The target is the bacterial damage-inducible protein DinB.

Target sequence: MGWCMTTTMSDRFRVWYDYERDCNAKTMTMLESVPRQRRAEPDYPRACAKFAHMVAARWMWLHRLGGIDDRPETRDWVPGDGTVDEIRPHVQRVEAAWSEYLSGVSDDQLARSLEWVGPDGTRRRWAIEELLVQVFGHAWYHRGQIATLVADLGGQAIDTDYIFWSRPEVVG

Starting binder: MKMTYKEKIFKLIDALKEKAKEEGMNGAELLEYARKMLNDPKALKEFVKKNVGDLTDKEIKNLFSDAAELLFFQVYFPGEFND

This is the structural model for those sequences.
Amino acid sequence: MGWCMTTTMSDRFRVWYDYERDCNAKTMTMLESVPRQRRAEPDYPRACAKFAHMVAARWMWLHRLGGIDDRPETRDWVPGDGTVDEIRPHVQRVEAAWSEYLSGVSDDQLARSLEWVGPDGTRRRWAIEELLVQVFGHAWYHRGQIATLVADLGGQAIDTDYIFWSRPEVVG
Amino acid sequence: MKMTYKEKIFKLIDALKEKAKEEGMNGAELLEYARKMLNDPKALKEFVKKNVGDLTDKEIKNLFSDAAELLFFQVYFPGEFND
């Protein structure tokens, strides 16, 4: 039996991505809760850009993994005029493609490595499973920033911490 | 006409890329330059003022931090941020 009795690594990432989809919905909801009269303030386009960056990064990585045919253009990393409406179609499409990729991924595929030449000219190697940890885990960082900005702008922050989605089982 | 947040971000990224060209910096050196800039308030203020305009200290730090974060992603991971 090993130390992991209920979940393989590939299953862990499938469950994690279900959580990430729920968080994307909550993030769009809380960005849209910012009062319209506050959306000209600099922190509003900043909050939207952090979300757009998260989506564009996931789009780019999925493209490199072969799960989607195109990649984000430079303009897709920062939305114009701070609107969620510009980001939403990309969220929908990229989420569907990620779900499809993860549905077929195996532990053997996750153990394979991507190699590239880093910004300093050195060769680098990273297991795909480590890359997925970075791609999905980085979102906790940005969602915390987004929630703070939303609250400061008079919107309704939504707590996207994992425990509120996975919820421990109530017993006895 | 005031620059949008998006226009300010890309002005700073373009200025950082131009600095890298002028000094022959590779991507890692450019990212380190940006990191050092974030910890040097006088240099940061001058850089942002030259390229974007006069902003509050909070706006300067937030804006440059966001530009550097986008630049880091494009340069560090196998990507095609360069032409």

Every structure and binding outcome here is a prediction from a computer model, and none is measured.

## Design 1

What happens with leucine in place of the binder's Gly27, whose backbone hydrogen-bonds to target Pro119, and tryptophan in place of Asn62, which rests against target Arg46?

Result: Binding is predicted to be far worse, so the starting binder stays. Trp62 lies against target Pro42 and Arg46, while Leu27 loses the backbone bond. Either larger side chain may fit poorly.

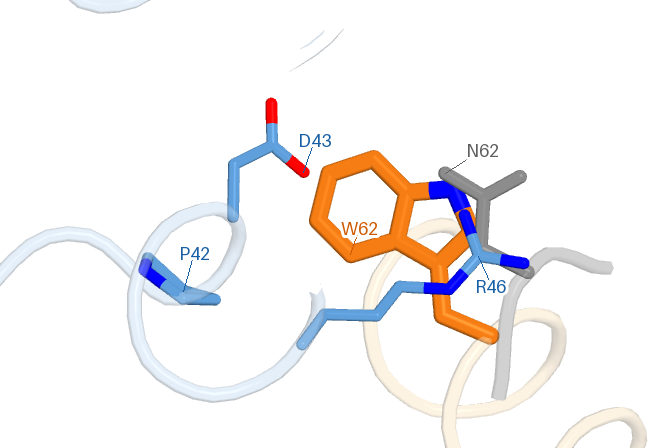
Tryptophan in place of Asn62 near target Pro42, Asp43 and Arg46, with the old side chain gray, the new orange and the target blue. Each close-up shows one of several predicted models, with close polar atoms joined by dashes; the description keeps to bonds found in a majority of the models.

## Design 2

Binder Leu70 touches target Trp77. How does glutamate fare in its place?

Result: The mutation is expected to help, and this becomes the running best. Glu70 hydrogen-bonds to target His53, which probably favors a polar partner. Elsewhere, binder Asp14 gains a salt bridge to target Arg75.

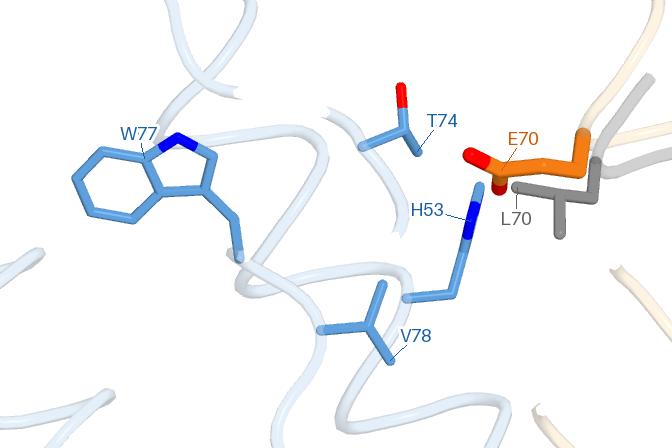
Glutamate in place of Leu70, with target His53 and Trp77.

## Design 3

What about proline in place of binder Glu70, the partner of target His53?

Result: This is predicted to bind worse, and Glu70 stays. Proline touches His53 without hydrogen-bonding to it, and may also strain the helix.

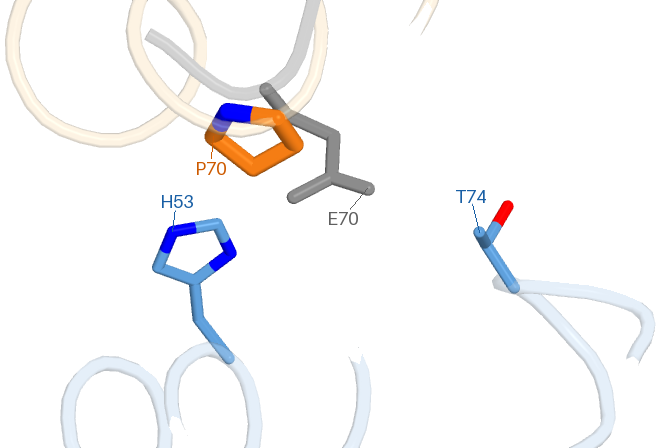
Proline in place of Glu70, with target His53 and Thr74.

## Design 4

Binder Asn62 hydrogen-bonds to target Arg46, while Tyr76 touches target Pro119 and hydrogen-bonds to Trp116 and Arg124. What follows from aspartate in place of Asn62 and glutamate in place of Tyr76?

Result: Predicted binding is better, and both mutations join the running best. Asp62 forms a salt bridge with Arg46, and Glu76 with Arg124. Charge pairing plausibly outweighs Asp62's closeness to the negative target Asp43.

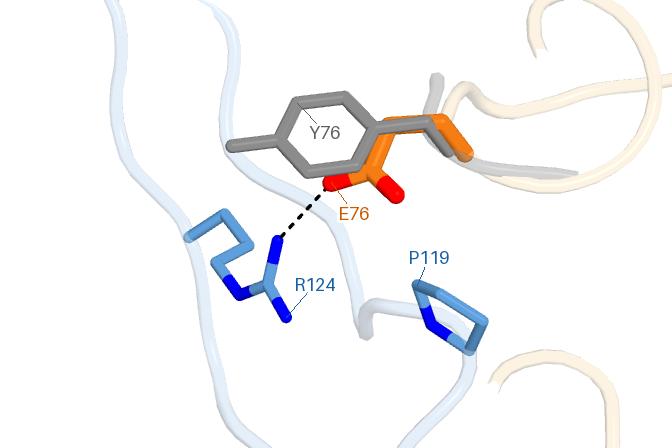
Glutamate in place of Tyr76, with target Pro119 and Arg124.

## Design 5

Binder Tyr5 meets target Pro45, Arg46 and Ala49, and Glu76 pairs with target Arg124. What do phenylalanine in place of Tyr5 and tyrosine in place of Glu76 do?

Result: The pair is expected to hurt and is dropped. Phe5 loses the Pro45 contact and a hydrogen bond to Arg46, while Tyr76 trades the salt bridge for a hydrogen bond. Either loss could matter.

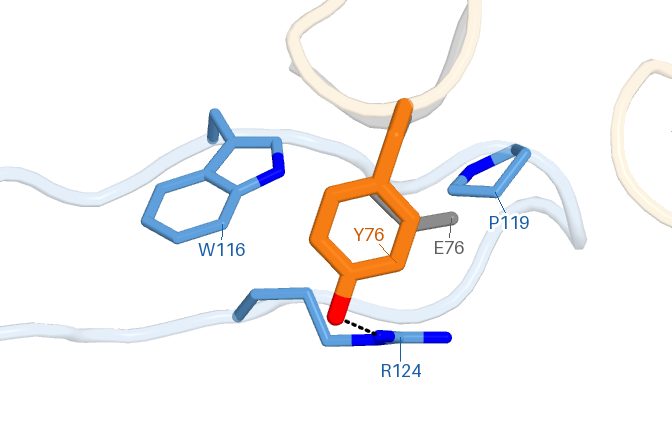
Tyrosine in place of Glu76, with target Trp116, Pro119 and Arg124.

## Design 6

Binder Asp62 pairs with target Arg46, and Val75 touches target Pro119. What if asparagine is in place of Asp62 and isoleucine in place of Val75?

Result: The design is predicted to bind worse, so neither is kept. Ile75 still touches Pro119, making the lost salt bridge at 62 the likelier cause.

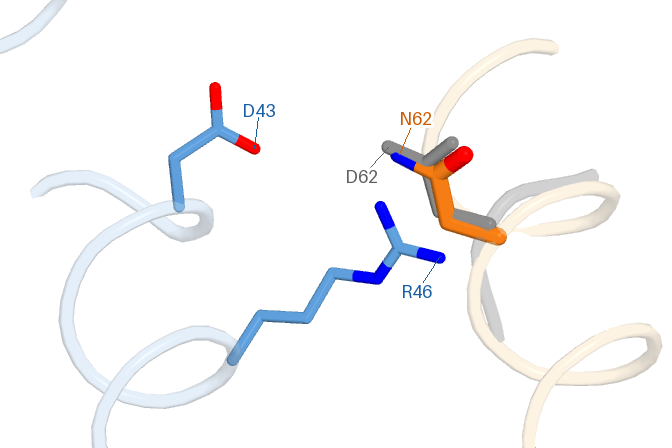
Asparagine in place of Asp62, with target Asp43 and Arg46.

## Design 7

How does serine do in place of binder Asp62, which sits near target Asp43 and Arg46?

Result: Serine is expected to hurt, and Asp62 remains. Ser62 touches Arg46 but has no charge to pair with it. As a lone mutation, it supports the value of that salt bridge.

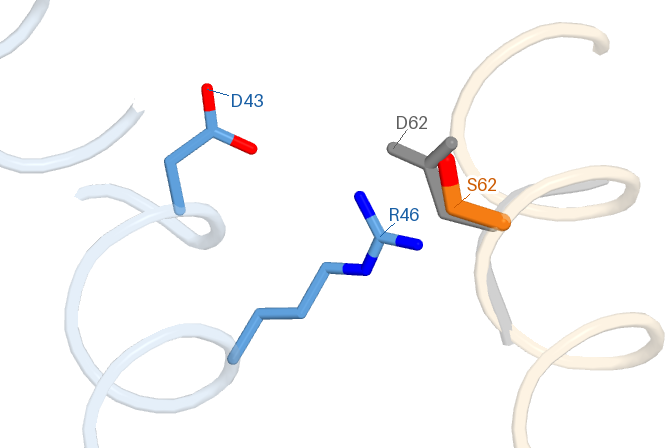
Serine in place of Asp62, with target Asp43 and Arg46.

## Design 8

Binder Phe77 nestles against target Trp61, Trp116 and Trp126. What comes of histidine in place of Phe77, with glutamate in place of Asp62, the partner of target Arg46?

Result: Predicted binding is much worse, and both are discarded. Glu62 keeps the salt bridge, but His77 leaves the tryptophans for target Met60 and Arg64. Lost aromatic packing is the likelier explanation.

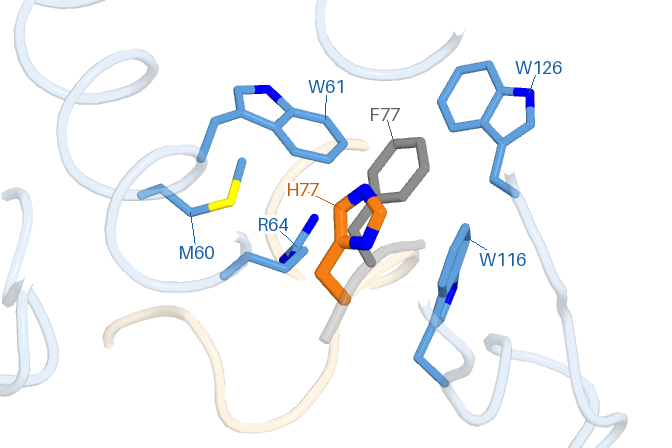
Histidine in place of Phe77, with target Trp61, Trp116 and Trp126.

## Design 9

Binder Lys6 hydrogen-bonds to the backbone of target Arg75 and Val78, while Ser65 has no lasting contact. What about arginine in place of Lys6 and glutamate in place of Ser65?

Result: This is predicted to bind better and becomes the running best. Arg6 gives up those bonds and rests on target Ala52, and Glu65 forms a salt bridge with target Arg46. That added pairing may help, though neither mutation is tried alone.

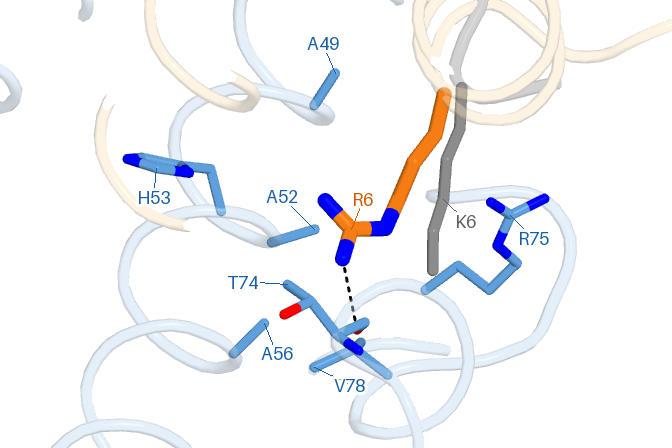
Arginine in place of Lys6, with target Ala52, Arg75 and Val78.

## Design 10

Binder Phe10 touches target Thr74 and Arg75, and Pro78 touches target Arg64 and Trp116. What happens with tyrosine in place of Phe10 and phenylalanine in place of Pro78?

Result: Predicted binding is about the same, so the running best stands. Tyr10 keeps only Arg75, and Phe78 meets target Met60, Trp61 and Arg64. Gains may offset losses.

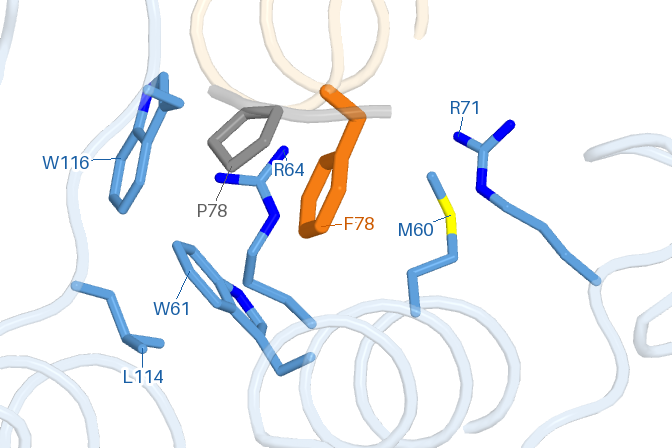
Phenylalanine in place of Pro78, with target Met60, Trp61 and Arg64.

## Design 11

Binder Glu69 hydrogen-bonds to target His138 and His142, and Pro78's backbone to target Arg64. How do aspartate in place of Glu69 and alanine in place of Pro78 fare?

Result: Little change in binding is expected, and neither is adopted. Asp69 has no stable contact, and Ala78 touches target Met60. The contacts don't explain why these losses are tolerated.

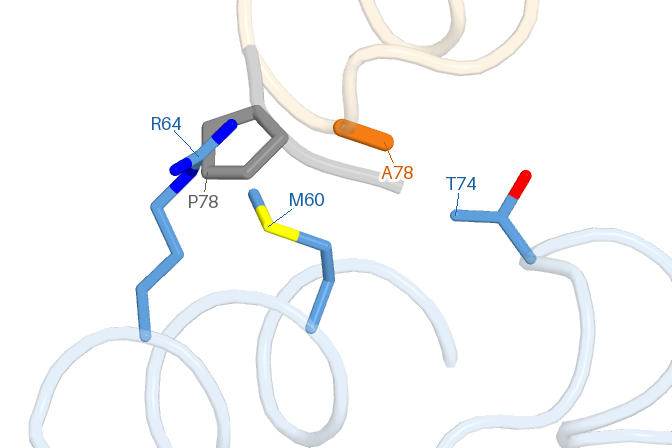
Alanine in place of Pro78, with target Met60 and Arg64, the old binder overlaid on the new pose.

## Design 12

Binder Ala28 touches target Pro119 and Asp120. What follows from tyrosine in place of Ala28, with lysine in place of Glu69, the partner of target His138 and His142?

Result: Together they are expected to hurt and are set aside. Tyr28 gains a hydrogen bond to target Arg124, but backbone bonds to Pro119 disappear. Lys69 only grazes the histidines, where positive charge may be unwelcome.

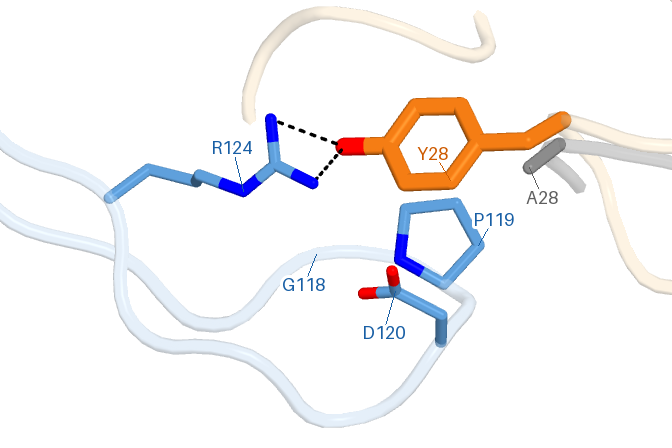
Tyrosine in place of Ala28, with target Pro119, Asp120 and Arg124.

## Design 13

Binder Asn26 brushes target Pro119 and Asp120, and Glu70 bonds to target His53. What about histidine in place of Asn26 and tryptophan in place of Glu70?

Result: Worse binding is predicted, so neither stays. His26 makes little contact. Trp70 spreads across target His53, Ala56, Met60 and Thr74, which may not compensate for the lost hydrogen bond.

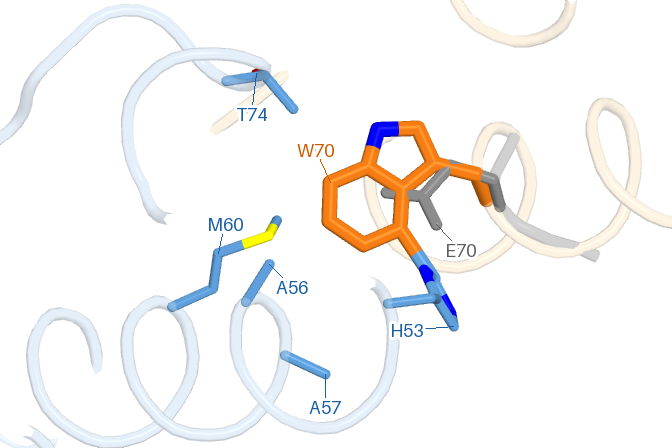
Tryptophan in place of Glu70, with target His53, Ala56, Met60 and Thr74.

## Design 14

What does alanine do in place of binder Glu69, which bonds to target His138 and His142?

Result: It is expected to hurt, and Glu69 stays. Ala69 loses both bonds. So does Asp69 in design 11 without an overall cost, so the negative charge may matter more than the bonds.

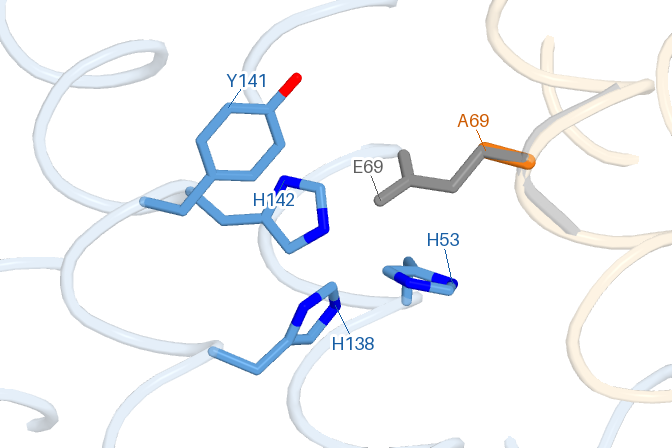
Alanine in place of Glu69, with target His138 and His142.

## Design 15

Binder Glu69 meets target His138 and His142, and Phe77 the three target tryptophans. What if leucine is in place of Glu69 and isoleucine in place of Phe77?

Result: This is predicted to bind far worse and is dropped. Leu69 scarcely reaches His142, and Ile77 touches only target Met60. Losing both the charge and the ring probably contributes.

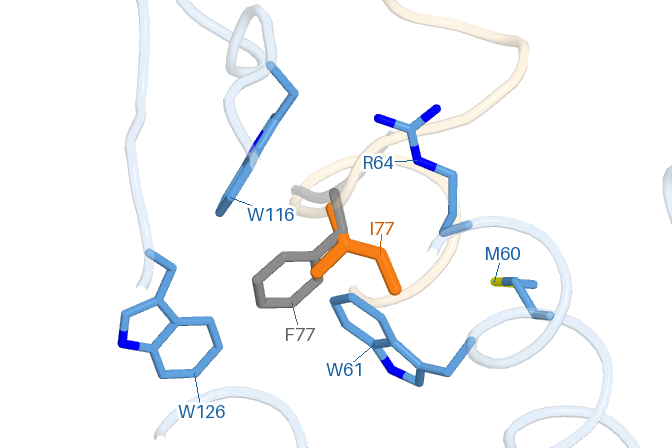
Isoleucine in place of Phe77, with target Met60, Trp61, Trp116 and Trp126.

## Design 16

Binder Phe77 lies against the target tryptophans, and Asp83 grazes target Arg71. How do tyrosine in place of Phe77 and alanine in place of Asp83 fare?

Result: They are expected to hurt and are not kept. Ala83 has no lasting contact, and Tyr77 shifts to target Arg64. Its hydroxyl may fit poorly among the tryptophans.

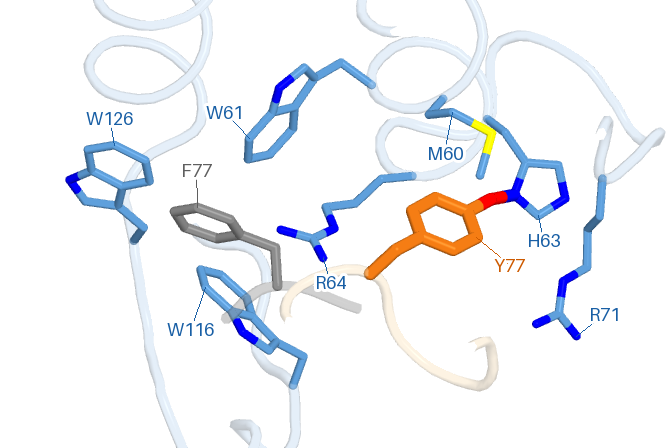
Tyrosine in place of Phe77, with target Trp61, Arg64, Trp116 and Trp126.

## Design 17

Binder Phe10 touches target Thr74 and Arg75, and Lys58 pairs with target Asp43. What comes of leucine in place of Phe10 and valine in place of Lys58?

Result: Much worse binding is predicted, so both are discarded. Leu10 keeps only Arg75, Val58 loses the salt bridge, and binder Tyr5 and Glu65 lose bonds to target Arg46. Disruption around Asp43 and Arg46 may be responsible.

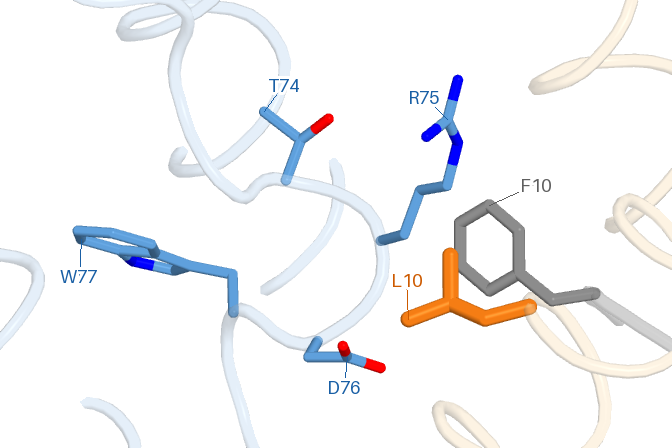
Leucine in place of Phe10, with target Thr74 and Arg75.

## Design 18

Binder Glu80 hydrogen-bonds to target Thr74. What happens with isoleucine in place of Glu80 and tyrosine in place of Phe77, which meets the three target tryptophans?

Result: The design is predicted to bind worse, and the running best holds. Tyr77 keeps only target Trp61, and Ile80 trades Thr74 for target Met60. Either loss could explain it.

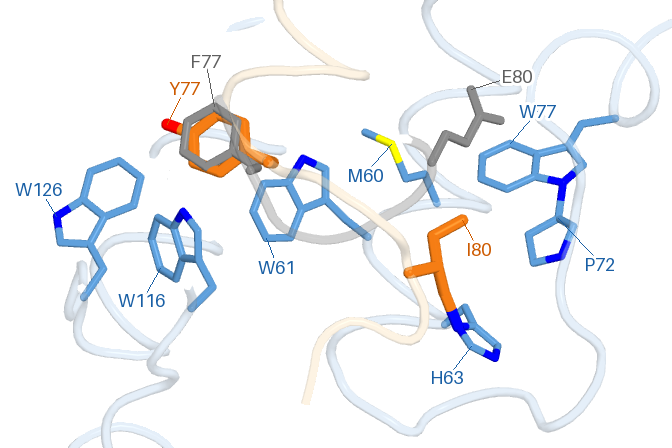
Tyrosine in place of Phe77 and isoleucine in place of Glu80, with target Met60, Trp61, Trp116 and Trp126.

## What the predictions favor

Design 9 is the overall best, predicted to bind far better than the start. It carries Arg6, Asp62, Glu65, Glu70 and Glu76.

Final binder: MKMTYREKIFKLIDALKEKAKEEGMNGAELLEYARKMLNDPKALKEFVKKNVGDLTDKEIKDLFEDAAEELFFQVEFPGEFND

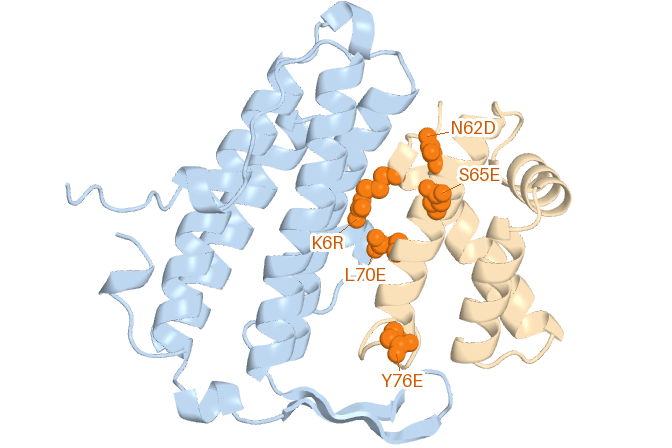
The final complex, with the target pale blue, the binder pale orange and changed side chains as orange spheres.

The predictions favor an acidic binder face: positions 62, 65 and 66 against target Arg46, 66 also against Lys50, 76 against Arg124, and 69 and 70 against the histidines. Single mutations support 62, 69 and 70 most directly.

They also favor phenylalanine at binder position 77 against the target tryptophans, and keeping Tyr5 by target Arg46, Lys58 by Asp43, and small residues at 27 and 28 by Pro119, though this evidence comes from paired mutations. Position 78 appears tolerant. The changes to avoid are removing the negative charge at 62, 69 or 70 and replacing Phe77, even with tyrosine.